# Fitting a minibinder to a VRR-NUC domain

Let's begin with a tryptophan, the only one in our binding site. It sits on a helix of a VRR-NUC domain-containing protein from the Bacteroidota/Chlorobiota group, in a site that also includes largely hydrophobic strands and a valine-rich loop. Every structure and outcome here is a computational prediction, not a measurement.

Here is the target: MRESDIQRKILKYLESQGGYAVKVVVANRSGVPDILYCLDGEFWAFEVKSPKGKQSPLQAWNQEQIEKAGGKYFVICSIEEVKQILGEYAKRKGNLQPTPN

And here is our 89-residue starting minibinder: GIVISYKNPKDDLTVKVFENKKGKKKTRSYLLLIVNKNKEALAFGLFMLDGDKLEFGPFAILKKYEKVSKAMIKKAKKAAKEYIKKLKS

Computed backbone of the complex, before any changes:
């Protein structure tokens, strides 16, 4: 599955969870997150990484800026990781919902 | 949630500013986005309120849209300062 297809699925999933998700379009740059997400007054950044990808110094700097501002930064390879992250977040908030209704 | 939102209909772009309420007490942080009709962020930046001072971080801006984005960001910074003044009263 191509990275762009993974991102599209992630964006749809994030929207289904009630937050505001955007794809970050920054020309020819590594180091910025691929997706920004706002849910329940929190900022989330997702970097979709291929197996070959390594975090560059620019990526580390952007992660630091986001975390410094109180945001969360995740490097993920699949939509399943995103679902796990949001599922764990929901459990920690004490709001365990059955997945489908 | 969103505390500032306005559109530039000429370029079909929207500024959105989100407030982080789940951060540290006494400190609030904000995410500024410039998005197109396809929900793609052409620019983003983070800034923090510490007491009375807004501390703006660097902005990532897609080069093709740098001129219009800088203008929209300038307007959004002004709106953010007014929003913060209103919170203090």
């Amino acid at each position: 599955m191509r990275e762009s297809d993974i991102q599209r699925k992630i964006l749809k999933y994030l929207e289904s969870q009630g937050g505001y998700a955007v794809k970050v379009v920054v020309a020819n740059r590594s180091g910025v997150p691929d997706i920004l997400y706002c849910l329940d007054g929190e900022f989330w950044a997702f970097e979709v990484k291929s197996p070959k990808g390594k975090q560059s110094p620019l990526q580390a700097w952007n992660q630091e800026q986001i975390e410094k501002a109180g945001g969360k930064y995740f490097v993920i390879c699949s939509i399943e990781e995103v679902k796990q992250i949001l599922g764990e977040y929901a459990k920690r908030k004490g709001n365990l919902q059955p997945t489908p209704n | 949630g969103i505390v500032i939102s306005y559109k530039n209909p000429k370029d079909d772009l929207t500024v959105k500013v989100f407030e982080n309420k789940k951060g540290k007490k006494k400190t609030r942080s904000y995410l500024l986005l410039i998005v197109n009709k396809n929900k793609e962020a052409l620019a983003f930046g983070l800034f923090m309120l510490d007491g009375d001072k807004l501390e703006f971080g660097p902005f990532a801006i897609l080069k093709k849209y740098e001129k219009v984005s800088k203008a929209m960001i300038k307007k959004a910074k002004k709106a953010a300062k007014e929003y913060i003044k209103k919170l203090k009263s």

The binder lays its strands against the target, with its fourth strand making backbone hydrogen bonds to target Lys23 and Val25. Each trial makes substitutions in the best binder so far, the working design, and is judged against it.

## Trial 1: p.Phe18Met/p.Leu31Phe

Binder Phe18, on the second strand, rests against target Tyr20, Cys38 and Phe43. Binder Leu31, on the third, also meets that phenylalanine.

The modelled interface deteriorates sharply, so we keep the starting design. Both new residues retain those partners, and Phe31 adds target Leu36, but binder Leu33 loses target Tyr20 and Val22. Relocating the aromatic ring may disturb neighbouring packing.

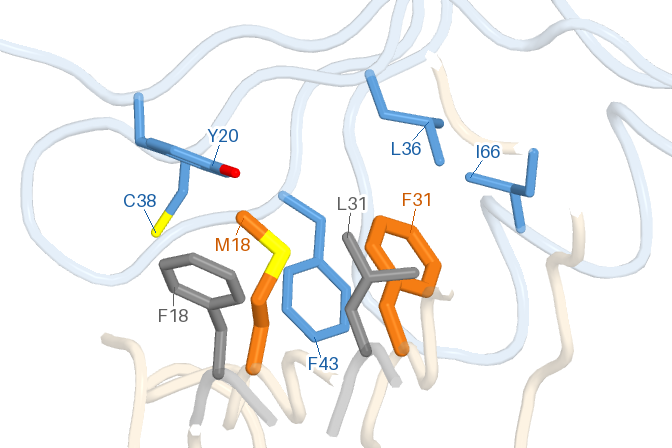
Here is p.Phe18Met/p.Leu31Phe, with old side chains gray, new ones orange, and target residues, including Tyr20, Leu36 and Phe43, blue. Here and below, any dashes link polar atoms that lie close in one sampled model; the text counts only contacts that most of the models share.

## Trial 2: p.Ala41His/p.Pro58Ile

Binder Ala41, on the fourth strand, touches target Val22 and bonds to the backbone of Lys23 and Val25. Binder Pro58, on the fifth, leans on our tryptophan, target Trp61.

Predicted affinity is far lower, and we drop the pair. No reliable pose emerges. Histidine might crowd the paired backbones, though losing proline could also matter.

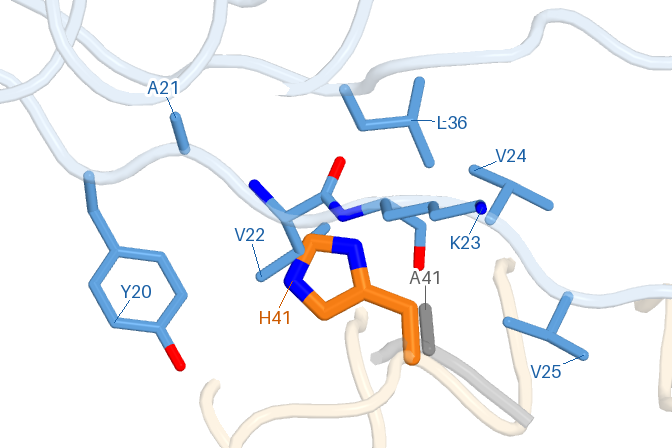
The p.Ala41His variant is overlaid on the earlier pose, beside target Val22, Lys23 and Val25.

## Trial 3: p.Lys22Val/p.Leu42Val

Lys22, in a binder loop, contacts target Glu42, while binder Leu42 only grazes target Val25.

Predicted affinity is about the same, and the working design stands. Binder Val22 has no lasting contact, Val42 still grazes its partner, and binder Lys39 loses a backbone bond to target Lys23. Neither original side chain seems essential.

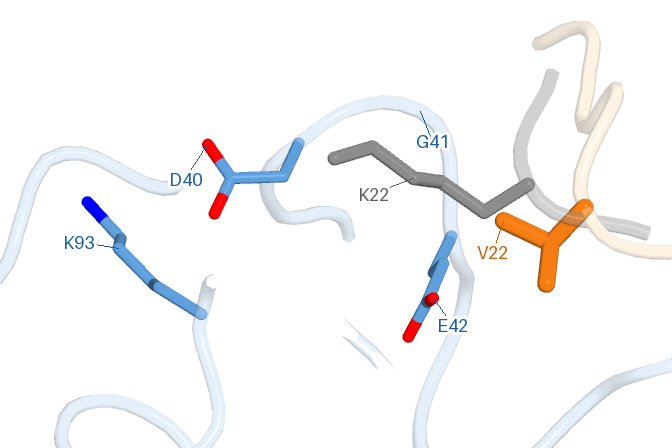
We see p.Lys22Val near target Asp40, Gly41 and Glu42.

## Trial 4: p.Glu19Phe/p.Glu40Arg

Binder Glu19 brushes target Gly41 and Phe43, and binder Glu40 lies against target Val25.

The modelled interface deteriorates, so neither substitution stays. Phe19 remains marginal. Arg40 keeps the valine contact but brings positive charge close to target Lys23, making repulsion a plausible cause. Despite new contacts elsewhere, binder Leu33 again loses its partners.

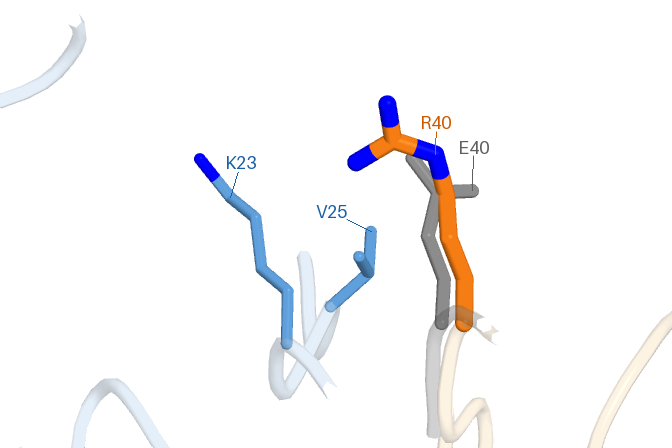
This view shows p.Glu40Arg with target Lys23 and Val25.

## Trial 5: p.Phe18Ile/p.Leu46Val

Binder Phe18 covers target Tyr20, Cys38 and Phe43. Leu46, on the binder's fourth strand, spans target Phe43, Ile66 and Ala69.

This pair has much lower predicted affinity and is set aside. The binder cannot be placed with confidence. Smaller, beta-branched side chains may underfill this hydrophobic patch, but we cannot separate their effects.

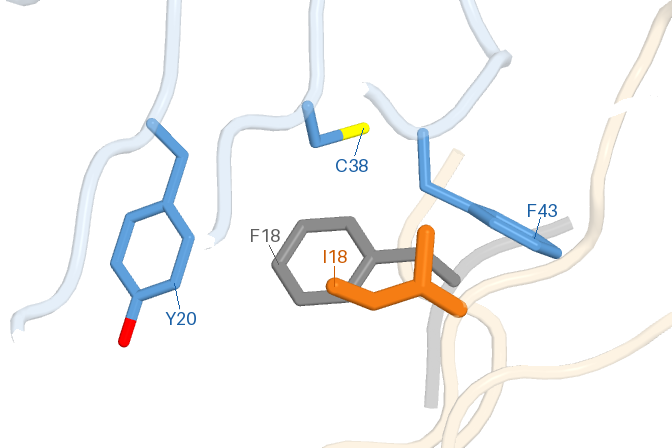
Target Tyr20, Cys38 and Phe43 are drawn around p.Phe18Ile.

## Trial 6: p.Tyr30Val/p.Leu46Met

Tyr30, on the binder's third strand, scarcely reaches target Phe43, whereas binder Leu46 sits against target Phe43, Ile66 and Ala69.

The modelled interface deteriorates greatly, and the working design stays. Val30 makes no stable contact, yet Met46 keeps leucine's partners. The contacts don't explain so large a loss.

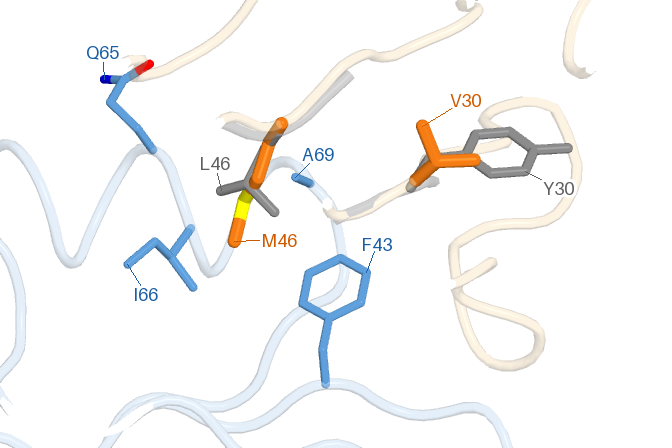
Here p.Tyr30Val/p.Leu46Met appears with target Phe43, Ile66 and Ala69.

## Trial 7: p.Leu31Ile/p.Phe44Trp

Binder Leu31 touches target Phe43. Phe44, on the binder's fourth strand, nestles among target Val24, Val32 and Leu36.

Predicted affinity is lower, so we pass over both. Ile31 adds target Leu36, Trp44 trades target Val24 for Ile66, and binder Leu33 loses its contacts. The altered shapes may shift how the sheet sits.

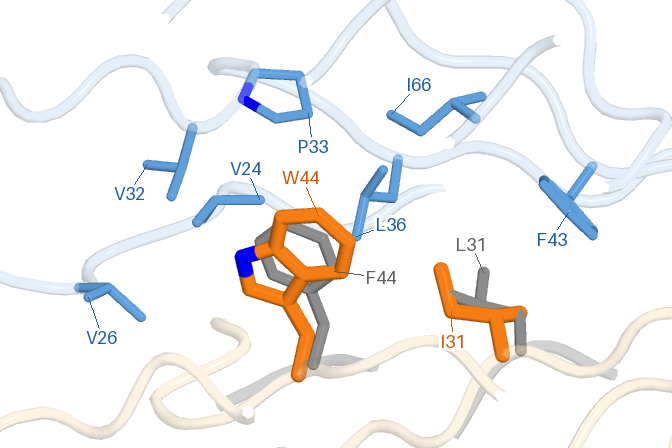
We see p.Leu31Ile/p.Phe44Trp among target Val24, Val32, Leu36, Phe43 and Ile66.

## Trial 8: p.Glu40Val/p.Ala41Trp

Binder Glu40 touches target Val25, and neighbouring Ala41 meets target Val22 while pairing with the target's backbone.

Predicted affinity is far lower, and both are discarded. There is no trustworthy pose to inspect, but another bulky residue at binder position 41 strengthens the suspicion of crowding.

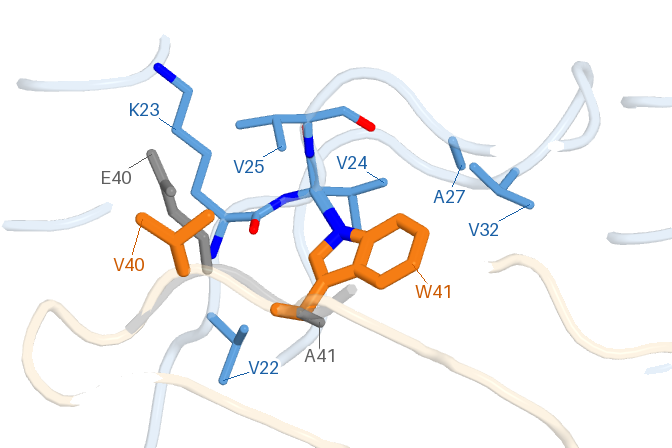
This close-up places p.Glu40Val/p.Ala41Trp beside target Val22, Lys23 and Val25.

## Trial 9: p.Lys39Arg/p.Glu40Met

Binder Lys39 forms a salt bridge with target Glu15, touches target Tyr20 and bonds to the backbone of target Lys23. Binder Glu40 rests on target Val25.

The modelled interface holds about level, and we retain the working design. Arg39 and Met40 preserve all these interactions. Either positive residue apparently serves at position 39, and position 40 seems not to require an acid.

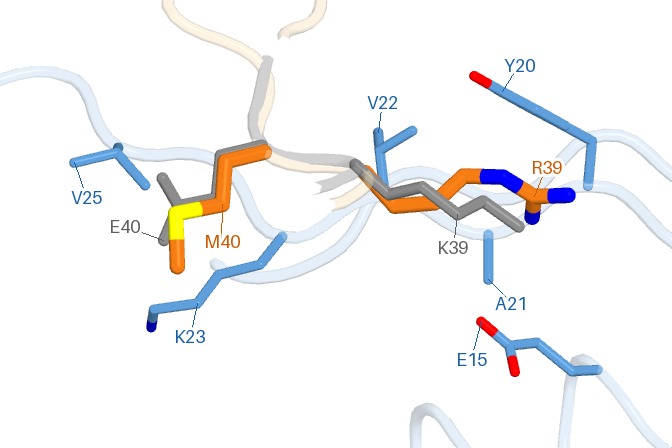
Target Glu15, Tyr20, Lys23 and Val25 accompany p.Lys39Arg/p.Glu40Met.

## Trial 10: p.Phe18Leu/p.Asn20Ser

We return to binder Phe18, over target Tyr20, Cys38 and Phe43. Along the same strand, binder Asn20 contacts target Gly41 and Phe43 and hydrogen-bonds to the backbone of target Gly70.

With predicted affinity much lower, we keep neither. The pose is uncertain. Every Phe18 replacement has now accompanied a large loss, suggesting that the ring matters, although none is tested alone.

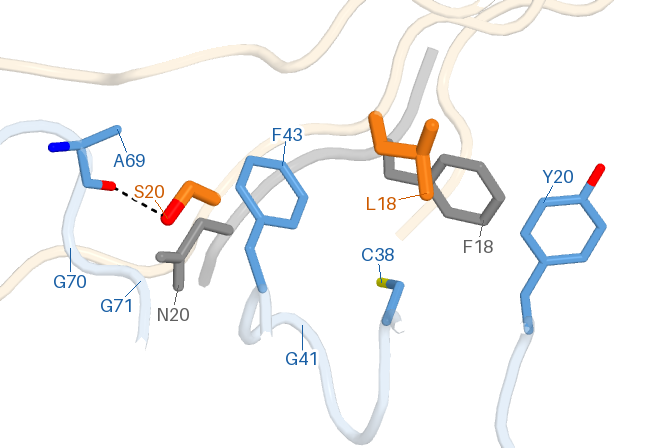
Here is p.Phe18Leu/p.Asn20Ser near target Tyr20, Phe43 and Gly70.

## Trial 11: p.Gly57Asn/p.Phe59Leu

Gly57 and Phe59 lie on the binder's fifth strand, and neither contacts the target consistently.

The modelled interface improves, and this becomes the working design. Leu59 now meets target Gln65 and Ile66, while Asn57 has no regular partner. Leucine may fit the helix better, or replacing flexible glycine may steady the strand.

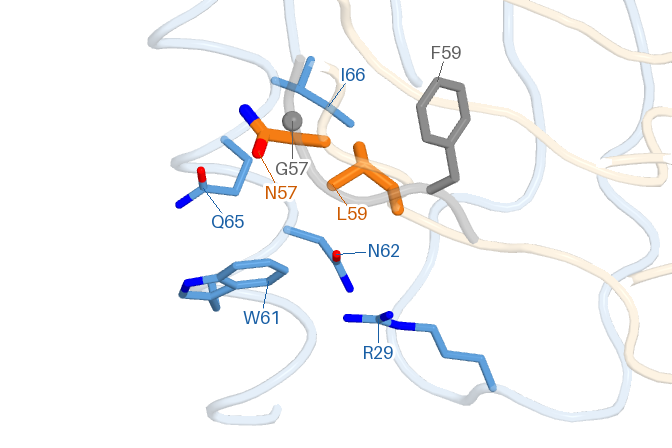
We see p.Gly57Asn/p.Phe59Leu alongside target Trp61, Gln65 and Ile66.

## Trial 12: p.Leu42Ile/p.Leu62Asp

Binder Leu42 skims target Val25 and Val26. Leu62, in a binder loop, rests on target Val26.

Predicted affinity is higher, and we carry both forward. Ile42 stays peripheral. Asp62 keeps the valine contact, reaches target Ala27 and hydrogen-bonds to its backbone, while binder Asn57 gains a bond to target Gln65. A carboxylate suits an exposed backbone amide, so it may help anchor the loop.

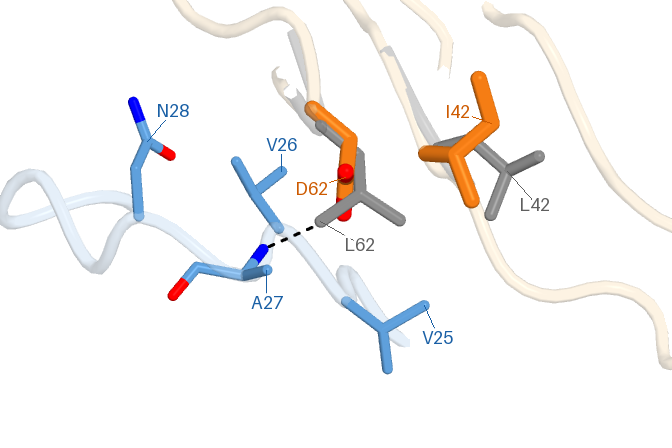
This view shows p.Leu42Ile/p.Leu62Asp with target Val25, Val26, Ala27 and Asn28.

## Trial 13: p.Lys22Leu/p.Ala41Gly

Binder Lys22 now forms a salt bridge with target Glu42, and binder Ala41 still pairs with the backbone of target Lys23 and Val25.

Predicted affinity is essentially unchanged, so neither is adopted. Leu22 touches target Gly70 instead, and binder Gly41 keeps the backbone bonds. The salt bridge looks dispensable, and glycine's tolerance fits a need for smallness.

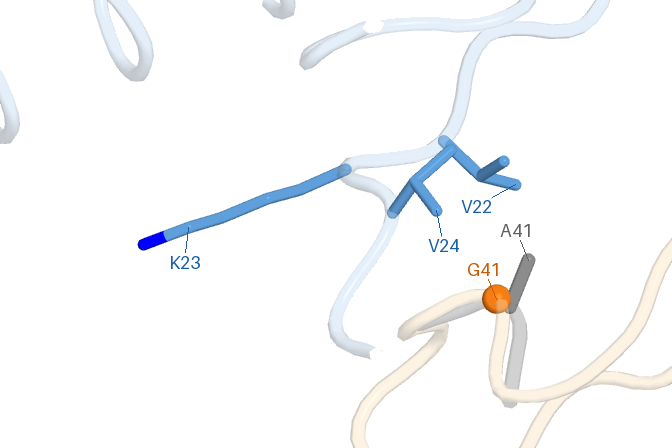
Target Val22, Lys23 and Val24 are drawn beside p.Ala41Gly.

## Trial 14: p.Ala41Arg/p.Met48Ile

Binder Ala41 supplies those same backbone bonds, while Met48, farther along its strand, touches target Ala69.

Predicted affinity is far lower, leaving the working design in place. No dependable pose is found. As with histidine and tryptophan, bulk at position 41 is the likely problem, though Ile48 may contribute.

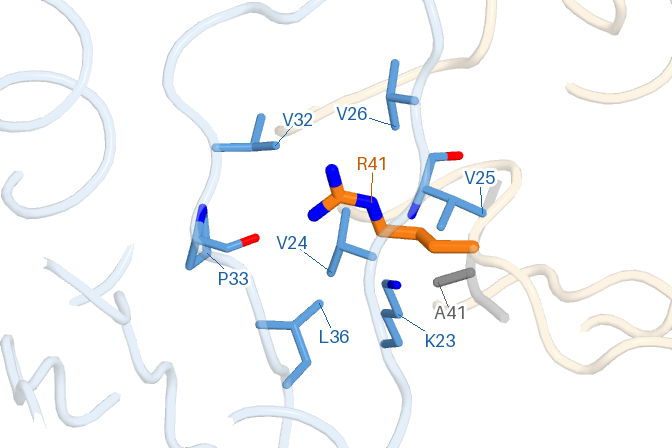
The p.Ala41Arg variant is overlaid on the earlier pose, near target Lys23, Val24, Val25 and Val32.

## Trial 15: p.Pro9Lys/p.Phe44Tyr

Pro9, in a binder loop, has no settled target contact. Binder Phe44 lies against target Val24, Val32, Pro33 and Leu36.

The modelled interface improves, and both join the working design. Lys9 remains unengaged. Tyr44 gives up target Val24, keeps the others and hydrogen-bonds to target Asn62. Binder Pro58 also takes over from Leu59 against target Trp61 and Gln65. Tyrosine's hydroxyl plausibly adds a polar anchor to the ring's packing, though an indirect effect of Lys9 is possible.

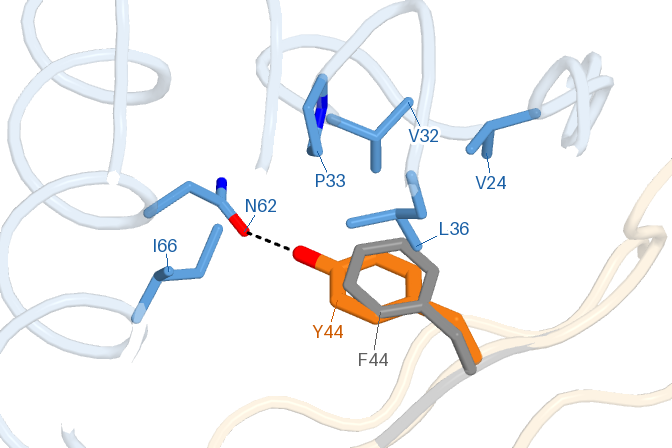
Here is p.Phe44Tyr among target Val32, Pro33, Leu36 and Asn62.

## Trial 16: p.Lys21Pro/p.Pro58Gly

Lys21, in a binder loop, lightly touches target Gly41, and binder Pro58 sits against target Trp61 and Gln65.

The modelled interface deteriorates, so we decline the pair. Pro21 keeps the glancing contact, but Gly58 has no steady partner. Losing proline's ring against the tryptophan probably costs both packing and rigidity.

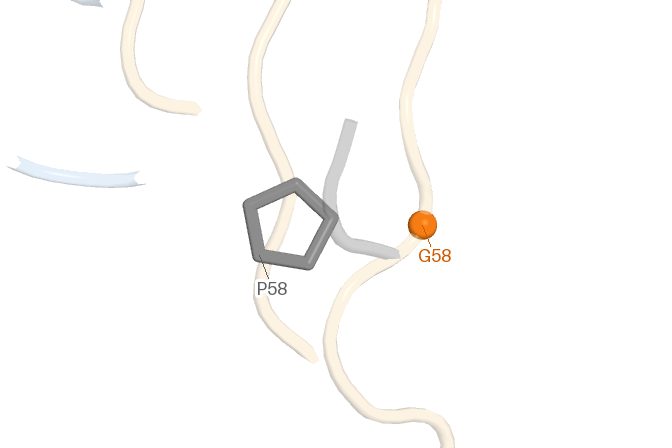
For p.Pro58Gly, the old binder is overlaid on the new pose, with no target residue close enough to draw.

## What this target wants

Our best design comes from trial 15 and carries p.Pro9Lys/p.Leu42Ile/p.Phe44Tyr/p.Gly57Asn/p.Phe59Leu/p.Leu62Asp. Its predicted affinity is far higher than the starting design's, and its interface is modelled with confidence.

Here is its sequence: GIVISYKNKKDDLTVKVFENKKGKKKTRSYLLLIVNKNKEAIAYGLFMLDGDKLEFNPLAIDKKYEKVSKAMIKKAKKAAKEYIKKLKS

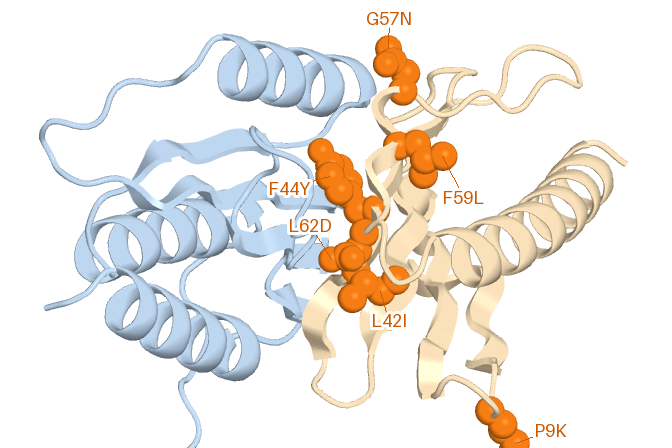
The whole complex shows the target in pale blue and the binder in pale orange, with side chains that differ from the start as orange spheres.

Because substitutions come in pairs, preferences at single positions remain inferences. The predictions favor a hydrophobic centre: an aromatic binder Phe18 against target Tyr20 and Cys38, with binder leucines 31, 33 and 46 covering target Val22, Phe43, Ile66 and Ala69. They also favor alanine or glycine at binder position 41, where the backbones pair, and lysine or arginine at 39, facing target Glu15.

Around that centre, they favor binder Pro58 against target Trp61, and polar groups with specific partners: binder Tyr44 for target Asn62, binder Asn57 for target Gln65, and binder Asp62 for the backbone of target Ala27.

On the binder, the predictions argue against bulk at position 41, tryptophan at 44, positive charge at 40, and replacing Phe18, Leu31, Leu46 or Pro58. They favor preserving the hydrophobic fit and adding hydrogen bonds around it.